# Mutating a nanobody against a Sphingomonadales peptidylprolyl isomerase

The target is a peptidylprolyl isomerase from Sphingomonadales.

Target sequence, possibly a single domain: MARKISTPKTAVELQTDLGVVTIAIYEKEAPASSGAFLSQVRGERYDGGSFFRTVRPDNDRSEHPIEVTQALVREDGQPIAERPITHEDTSRTGLRHVDGAVSLPRAGLGTTSATSFFISIGAQPALDHGGQRNPDGQGFAVFGRVICGMDVVRRIQALPITADSPAPAMNGQILEKPVRILSARVTQARCAKG

Starting nanobody, numbered sequentially along the chain: EVQLVESGGGLVQAGDSLRLSCTASGRTSGNHLSAWFRQAPGKEREFVSVINTLIGFMDYADSVRGRFSISADSAKNTVYLQMNSLKPEDTAVYYCAVDKLTQERLRRFKEEDLHWGQGTQVTVSS

Computed backbone of the complex, before any changes:
Amino acid sequence: MARKISTPKTAVELQTDLGVVTIAIYEKEAPASSGAFLSQVRGERYDGGSFFRTVRPDNDRSEHPIEVTQALVREDGQPIAERPITHEDTSRTGLRHVDGAVSLPRAGLGTTSATSFFISIGAQPALDHGGQRNPDGQGFAVFGRVICGMDVVRRIQALPITADSPAPAMNGQILEKPVRILSARVTQARCAKG
Amino acid sequence: EVQLVESGGGLVQAGDSLRLSCTASGRTSGNHLSAWFRQAPGKEREFVSVINTLIGFMDYADSVRGRFSISADSAKNTVYLQMNSLKPEDTAVYYCAVDKLTQERLRRFKEEDLHWGQGTQVTVSS
């Protein structure tokens, strides 16, 4: 049975060094994931954070390639308490990794964290439930969608990468100069007027 | 100061499995990057696996990829190494380590910046 995707009322506006990105939040479809993300935003932990990783066809060594850019909270050495986040995969929510989809990363099941997020550039079905980017086939939780500033996201994806990486899996995927998130604020799900 | 205690080592036969645990105590909440290393007699210590729970990242040495898996339980401050299909070549002391400056070291940790456990012996007989 096809599920109707709600019209979000809540968004997060990211002020970045390269411009504004506005993310609509699917609170109805992905309440655990969106709630965890909004908690980090309301706690101002993304202020001073950055986009630090980019994945594109020329730097992804996986047999299941993706195109994303990834951001994280401010690196100030302070501990971050985080409650476990129920994995809200795309088969449960009816959301999919379409262009501009915003998702929570994880290492394995049970490690989902809202202290980082990534944005899909183009459709990324390898990240949906049943996709094989992660061998367990459980995909990643979509909780939002970029509604304004996707041009900024594409610019971040295209930025220069450093060859220097201590971890082979991320070799060639780290931005040479991270793009700073100056602030992240909860707002209405619409673009700011010019 | 963080303290690390490894457990789960022992003597097993080739083809067997073992699960190593590394439990952290003290100042643990800022340590999102944990790693396993091993050292066989007469050899240099070598990287086995790493997990970074801040950004959702895992990696493995080629010699163990597909056989070993790293995982974490943040509620217990514990990192695990599941070792399957063990070979005599896996015989070593296994060390757990955490990065001292985890937030700034997401991509560029060095062994000199790690806190180390005391190690647990794994012996795989043929």

All structures and binding effects here are computed predictions; none is measured.

## Candidate 1: Asp59Tyr/Arg107Gly

In the starting nanobody, the first incumbent, CDR2 Asp59 hydrogen-bonds to the backbone of target Ala169, and CDR3 Arg107 rests on target Pro166. The result is a predicted loss. Tyr59 lies against target Pro168 and Ala169 without the hydrogen bond, and Gly107 keeps little contact. Either change could be responsible.

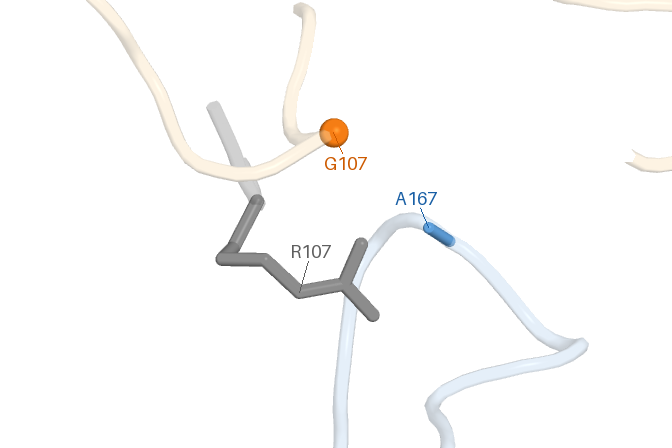
Arg107Gly near target Ala167, with the earlier binder overlaid on the new pose (old side chain gray, new orange, target blue). Dashes in these pictures mark polar contacts in a single prediction; the text counts only contacts that most of the models share.

## Candidate 2: Met58Trp/Asp59Tyr

CDR2 Met58 sits against target Ala107, while Asp59 bonds to target Ala169. Replacing both is predicted to destabilize the complex. Trp58 additionally reaches target Asn134, but Tyr59 again lacks the hydrogen bond, suggesting that extra aromatic surface does not compensate.

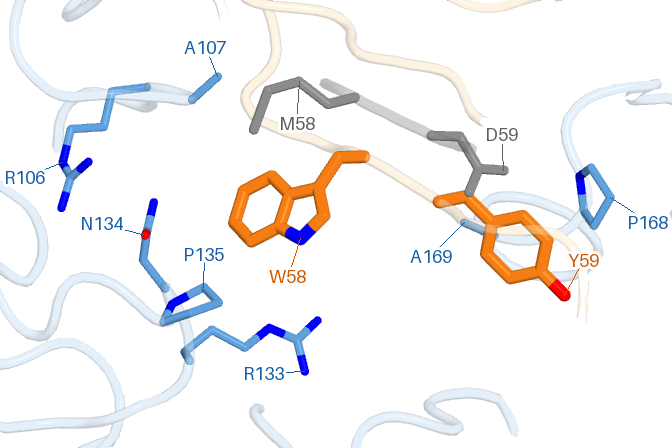
Met58Trp/Asp59Tyr with target Ala107, Asn134, Pro168 and Ala169.

## Candidate 3: Glu104Gln/Arg107Ser/Arg108Lys

In CDR3, Arg107 contacts target Pro166, while Glu104 and Arg108 only graze target Glu75 and Asp164, respectively. Predicted binding is essentially unchanged, and the incumbent stays. Ser107 meets target Ile174, perhaps offsetting the lost proline contact, and the two conservative replacements remain peripheral.

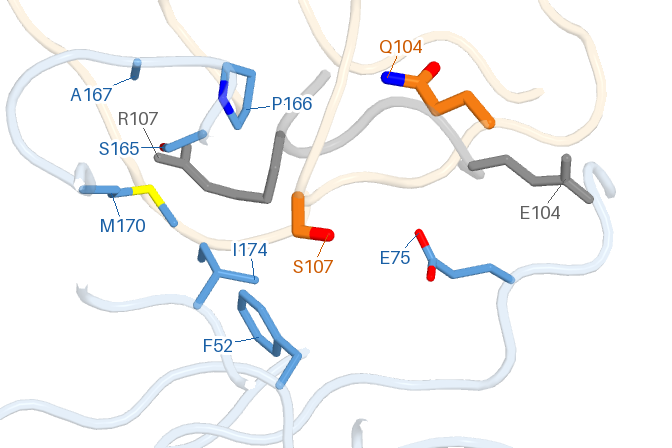
Glu104Gln/Arg107Ser beside target Glu75, Pro166 and Ile174.

## Candidate 4: Leu54Phe/Gln103Val/Phe109Tyr

CDR2 Leu54 touches target Thr115 and makes a backbone hydrogen bond to it. In CDR3, Gln103 rests on target Glu75 and Phe109 brushes target Pro166. The set gives a predicted gain and becomes the incumbent.

Val103 adds contact with target Phe52 and a backbone hydrogen bond to target Glu75. Phe54 reaches target Val73, Tyr109 settles onto target Pro166, and binder Leu106 picks up target Ile174. Broader nonpolar contact probably helps, though no single mutation can be credited.

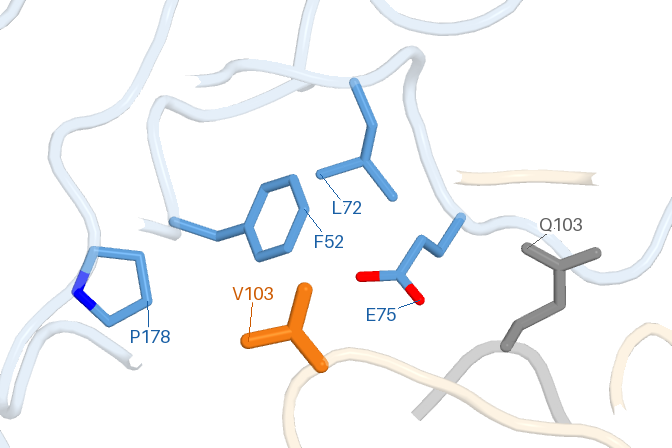
Gln103Val near target Phe52 and Glu75, with the earlier binder overlaid on the new pose.

## Candidate 5: Gly56Glu/Thr102Lys/Leu106Val

CDR2 Gly56 skims target Pro105, Arg106 and Ala107. In CDR3, Thr102 grazes target Glu75, and Leu106 lies against target Phe52 and Ile174. The predicted loss is large. No reliable pose emerges, so contacts cannot explain it, although glutamate may need more room than the glycine site offers.

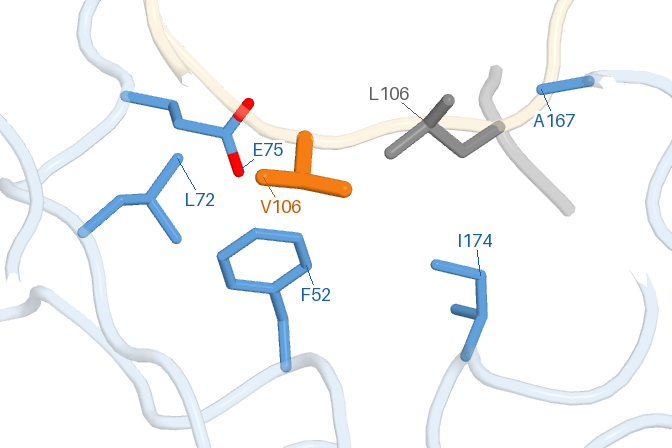
Leu106Val near target Phe52 and Ile174, with the variant overlaid on the incumbent's pose.

## Candidate 6: Phe54Leu/Gly56Ile/Thr102Arg

Binder Phe54 covers target Val73 and Thr115, whereas Gly56 and Thr102 make only glancing contact. These mutations are predicted to destabilize the complex strongly. Ile56 presses on target Arg106 and Ser113, Leu54 meets target Leu72, and the pose shifts, separating binder Val103 from target Phe52. Bulk at position 56 may displace the loop.

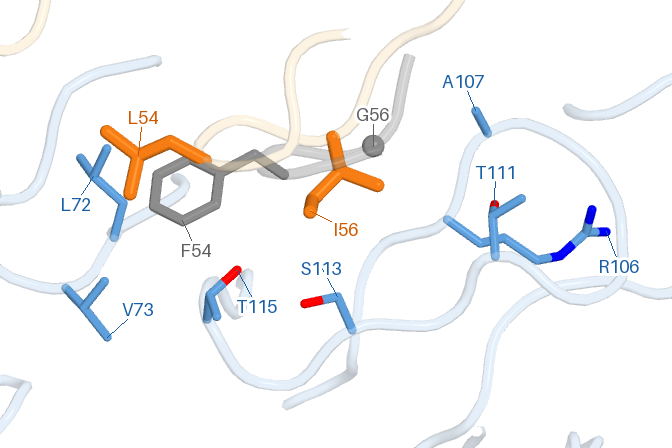
Phe54Leu/Gly56Ile among target Leu72, Arg106, Ser113 and Thr115.

## Candidate 7: Ile55Tyr/Leu106Phe/Arg107Glu

CDR2 Ile55 nestles against target Phe52 and Met170, its backbone bonding to target Gln70. Binder Leu106 shares that phenylalanine and, with Arg107, contacts target Ile174; the arginine also bonds to the backbone of target Glu176. A large predicted loss follows, with no dependable pose. Two new rings might overcrowd the patch, and glutamate cannot donate arginine's hydrogen bond.

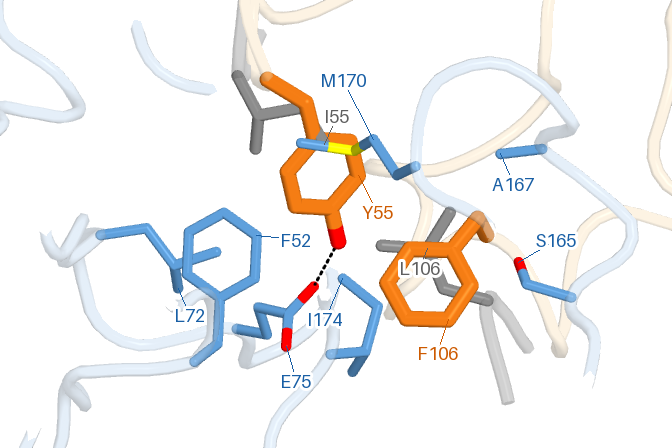
Ile55Tyr/Leu106Phe with target Phe52, Met170 and Ile174.

## Candidate 8: Gly56Val/Tyr109Glu

Binder Gly56 lies lightly beside target Arg106, and Tyr109 rests on target Pro166. The pair brings a large predicted loss. Glu109 has no lasting contact. Val56 meets target Pro105, Arg106 and Ser113, but binder Ile51, Thr53 and Phe54 each lose a contact, as though valine props CDR2 away.

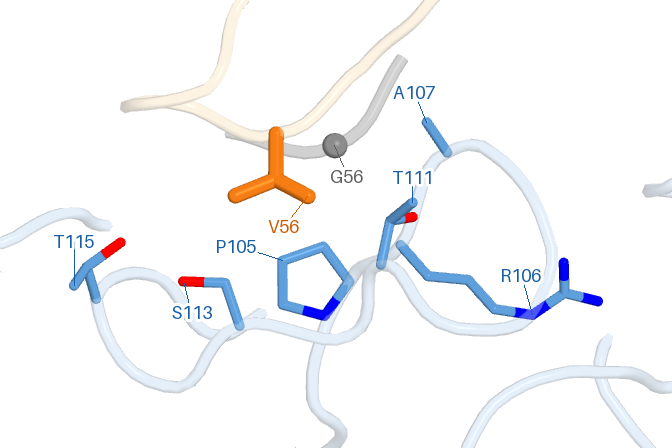
Gly56Val beside target Pro105, Arg106 and Ser113.

## Candidate 9: Thr53His/Gly56Val/Asp59Leu

Within CDR2, Thr53 touches target Thr111, Gly56 skirts target Arg106, and Asp59 leans on target Ala169. The combination is predicted to destabilize the complex severely. The pose is too uncertain to interpret, but the recurring replacement of Gly56 is a plausible cause.

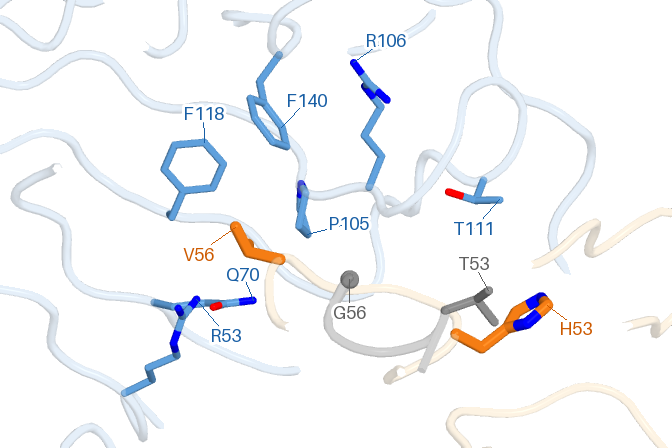
Thr53His/Gly56Val with target Pro105, Arg106 and Thr111.

## Candidate 10: Phe54Val/Gly56Thr

Binder Phe54 contacts target Val73 and bonds to target Thr115, while Gly56 sits near target Arg106. Here the predicted loss is large. Thr56 bonds to that arginine's backbone and touches target Phe140, but Val54 retains only faint contacts. The new hydrogen bond apparently cannot repay what the loop gives up.

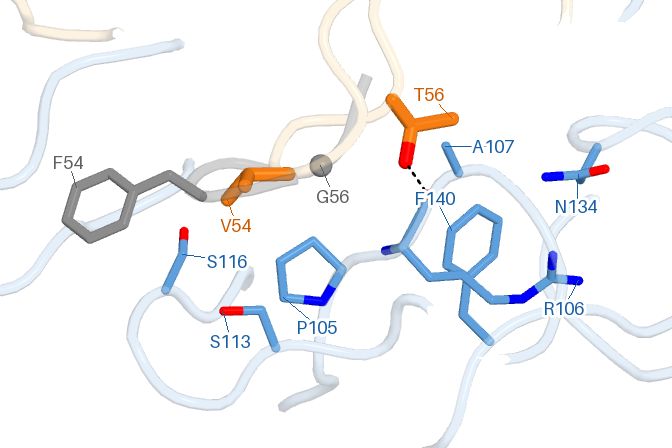
Phe54Val/Gly56Thr near target Arg106, Ser113 and Phe140.

## Candidate 11: Ile55Phe/Phe57Val

CDR2 Ile55 and Phe57 share target Met170 and also touch target Phe52 and Ala169, respectively. Moving the ring from position 57 to 55 is predicted to destabilize the complex greatly. Both new residues still reach the methionine, but binder Phe54 loses its bond to target Thr115. Shape seems to matter beyond hydrophobicity.

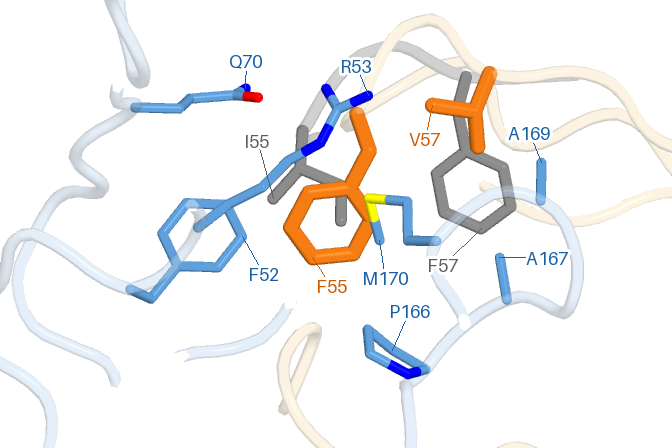
Ile55Phe/Phe57Val among target Phe52, Pro166, Ala169 and Met170.

## Candidate 12: Ser29Pro/Phe54Ile/Ile55Leu

CDR1 Ser29 has no persistent partner; Phe54 lies on target Val73 and Thr115, and Ile55 on target Phe52 and Met170. The outcome is a predicted loss. Pro29 stays unengaged, Leu55 exchanges the methionine for target Leu72, and Ile54 loses close contact and the backbone hydrogen bond. As with valine, branching near the backbone may suit position 54 poorly.

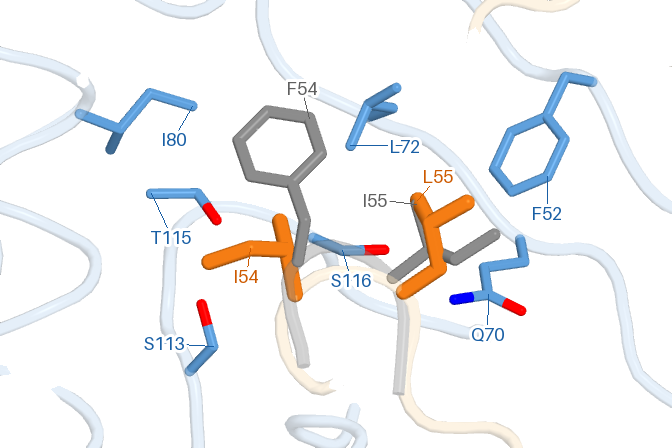
Phe54Ile/Ile55Leu with target Phe52, Gln70, Leu72 and Thr115.

## Candidate 13: Phe57Gly/Leu106Phe

Binder Phe57 covers target Ala169 and Met170, and Leu106 bridges target Phe52 and Ile174. This candidate shows a large predicted loss. The pose shifts, with Phe106 keeping both partners and adding a backbone bond to target Ser165. Gly57 scarcely reaches the methionine, so the missing ring is the likelier cause.

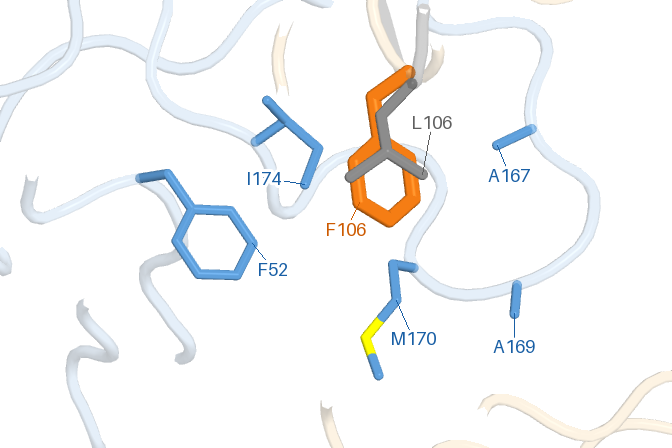
Leu106Phe beside target Phe52 and Ile174.

## Candidate 14: Asn52Met/Leu101Phe

CDR2 Asn52 only brushes target Ala107, as CDR3 Leu101 does target Glu75. The pair is predicted to stabilize the complex and is carried forward. Met52 reaches target Met170, and Phe101 meets target Leu72. Together they plausibly extend the hydrophobic interface from previously underused positions.

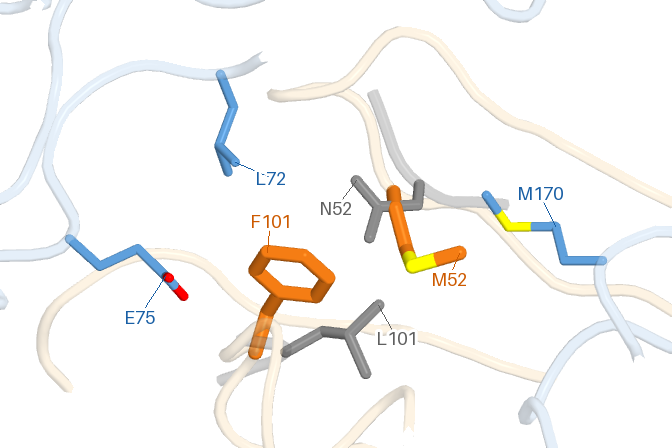
Asn52Met/Leu101Phe with target Leu72, Glu75 and Met170.

## Candidate 15: Phe54Leu/Met58Ser/Asp99Met

Binder Phe54 now makes backbone bonds to target Ser113 and Thr115, Met58 touches target Ala107 and Gly108, and CDR3 Asp99 has no stable contact. A predicted gain makes this the incumbent.

Leu54 both rests on and bonds to target Thr115, Ser58 makes little contact, and Met99 remains unengaged. Binder Arg107 switches its hydrogen bond from target Glu176 to Thr162. The contacts do not clearly explain the gain, but leucine's return suggests it was not the main problem in candidate 6.

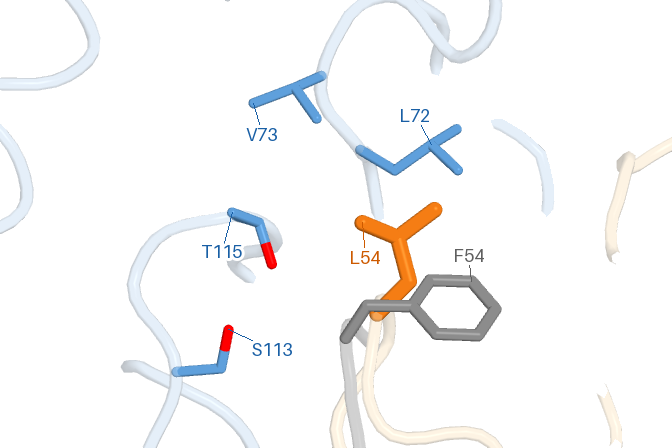
Phe54Leu near target Val73, Ser113 and Thr115.

## Candidate 16: Phe57Ile/Val103Asn/Leu106Val

Binder Phe57 covers target Ala169 and Met170; Val103 contacts target Phe52, Leu72 and Glu75; Leu106 touches target Ile174. The mutations are predicted to destabilize the complex sharply. Asn103 trades those partners for a hydrogen bond to target Ser50, and Ile57 keeps only the methionine, though Val106 stays engaged. Reduced nonpolar coverage is a likely reason.

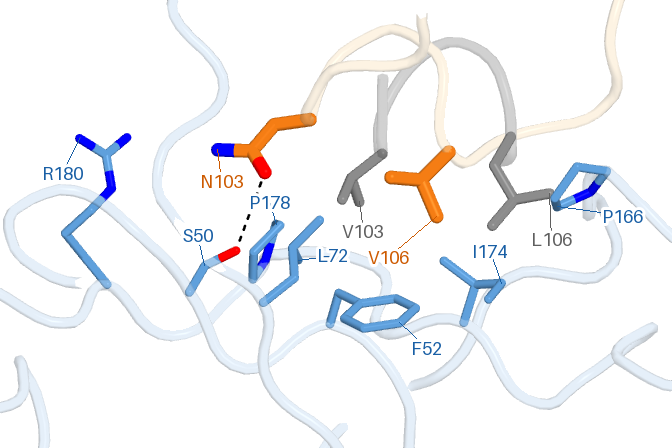
Val103Asn/Leu106Val among target Ser50, Phe52, Leu72 and Ile174.

## Candidate 17: Asn31Trp/Phe57Lys/Val103Ala

CDR1 Asn31 grazes target Pro79, while Phe57 and Val103 cover the hydrophobic surface around target Met170 and Phe52. The predicted loss is large. In a shifted pose, Trp31 finds no steady partner, Ala103 loses target Leu72 and Glu75, and Lys57 approaches target Arg53 and Arg133. Charge repulsion probably compounds the poorer packing.

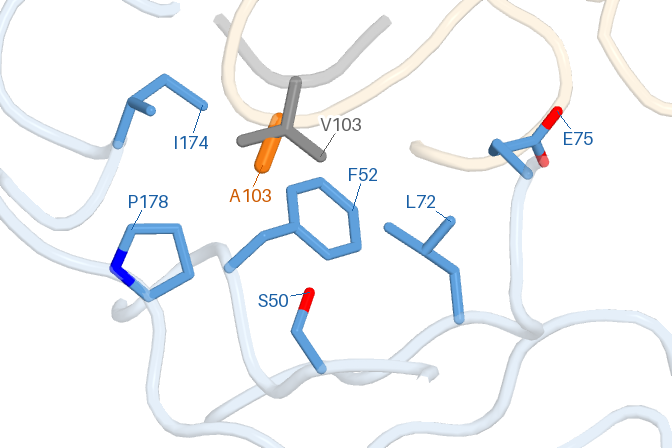
Val103Ala with target Phe52, Leu72, Glu75 and Pro178.

## Final design: Asn52Met/Met58Ser/Asp99Met/Leu101Phe/Gln103Val/Phe109Tyr

Candidate 15 is the best overall, with a confidently modelled interface and a large predicted gain over the start.

Final sequence: EVQLVESGGGLVQAGDSLRLSCTASGRTSGNHLSAWFRQAPGKEREFVSVIMTLIGFSDYADSVRGRFSISADSAKNTVYLQMNSLKPEDTAVYYCAVMKFTVERLRRYKEEDLHWGQGTQVTVSS

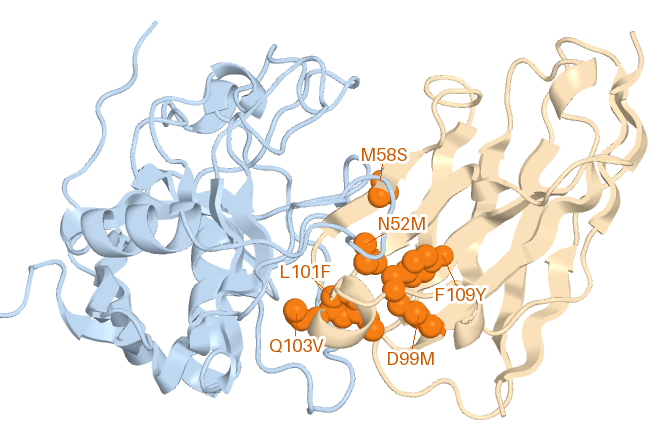
The final complex, with the target pale blue, the binder pale orange and side chains that differ from the start as orange spheres.

## What the predictions favor

The predictions favor closely fitted hydrophobic side chains over target Phe52, Leu72, Met170 and Ile174: aliphatic residues at binder positions 55, 103 and 106, and aromatic rings at 57 and 101. Alongside them, binder Tyr109 and framework Phe47 cover target Pro166 and Pro168, and binder Arg107 bonds to target Thr162.

CDR2 also contributes its backbone, with Leu54, Ile55 and Gly56 bonding to target Thr115, Gln70 and Arg106, respectively. Leucine or phenylalanine is favored at 54, and glycine at 56, where every replacement accompanies a large predicted loss.

Because the mutations come in groups, each preference is an inference. With that limit, the predictions argue against any side chain at binder position 56, valine or isoleucine at 54, rings at 55 or 106, smaller or positively charged residues at 57, tyrosine at 59, and asparagine or alanine at 103.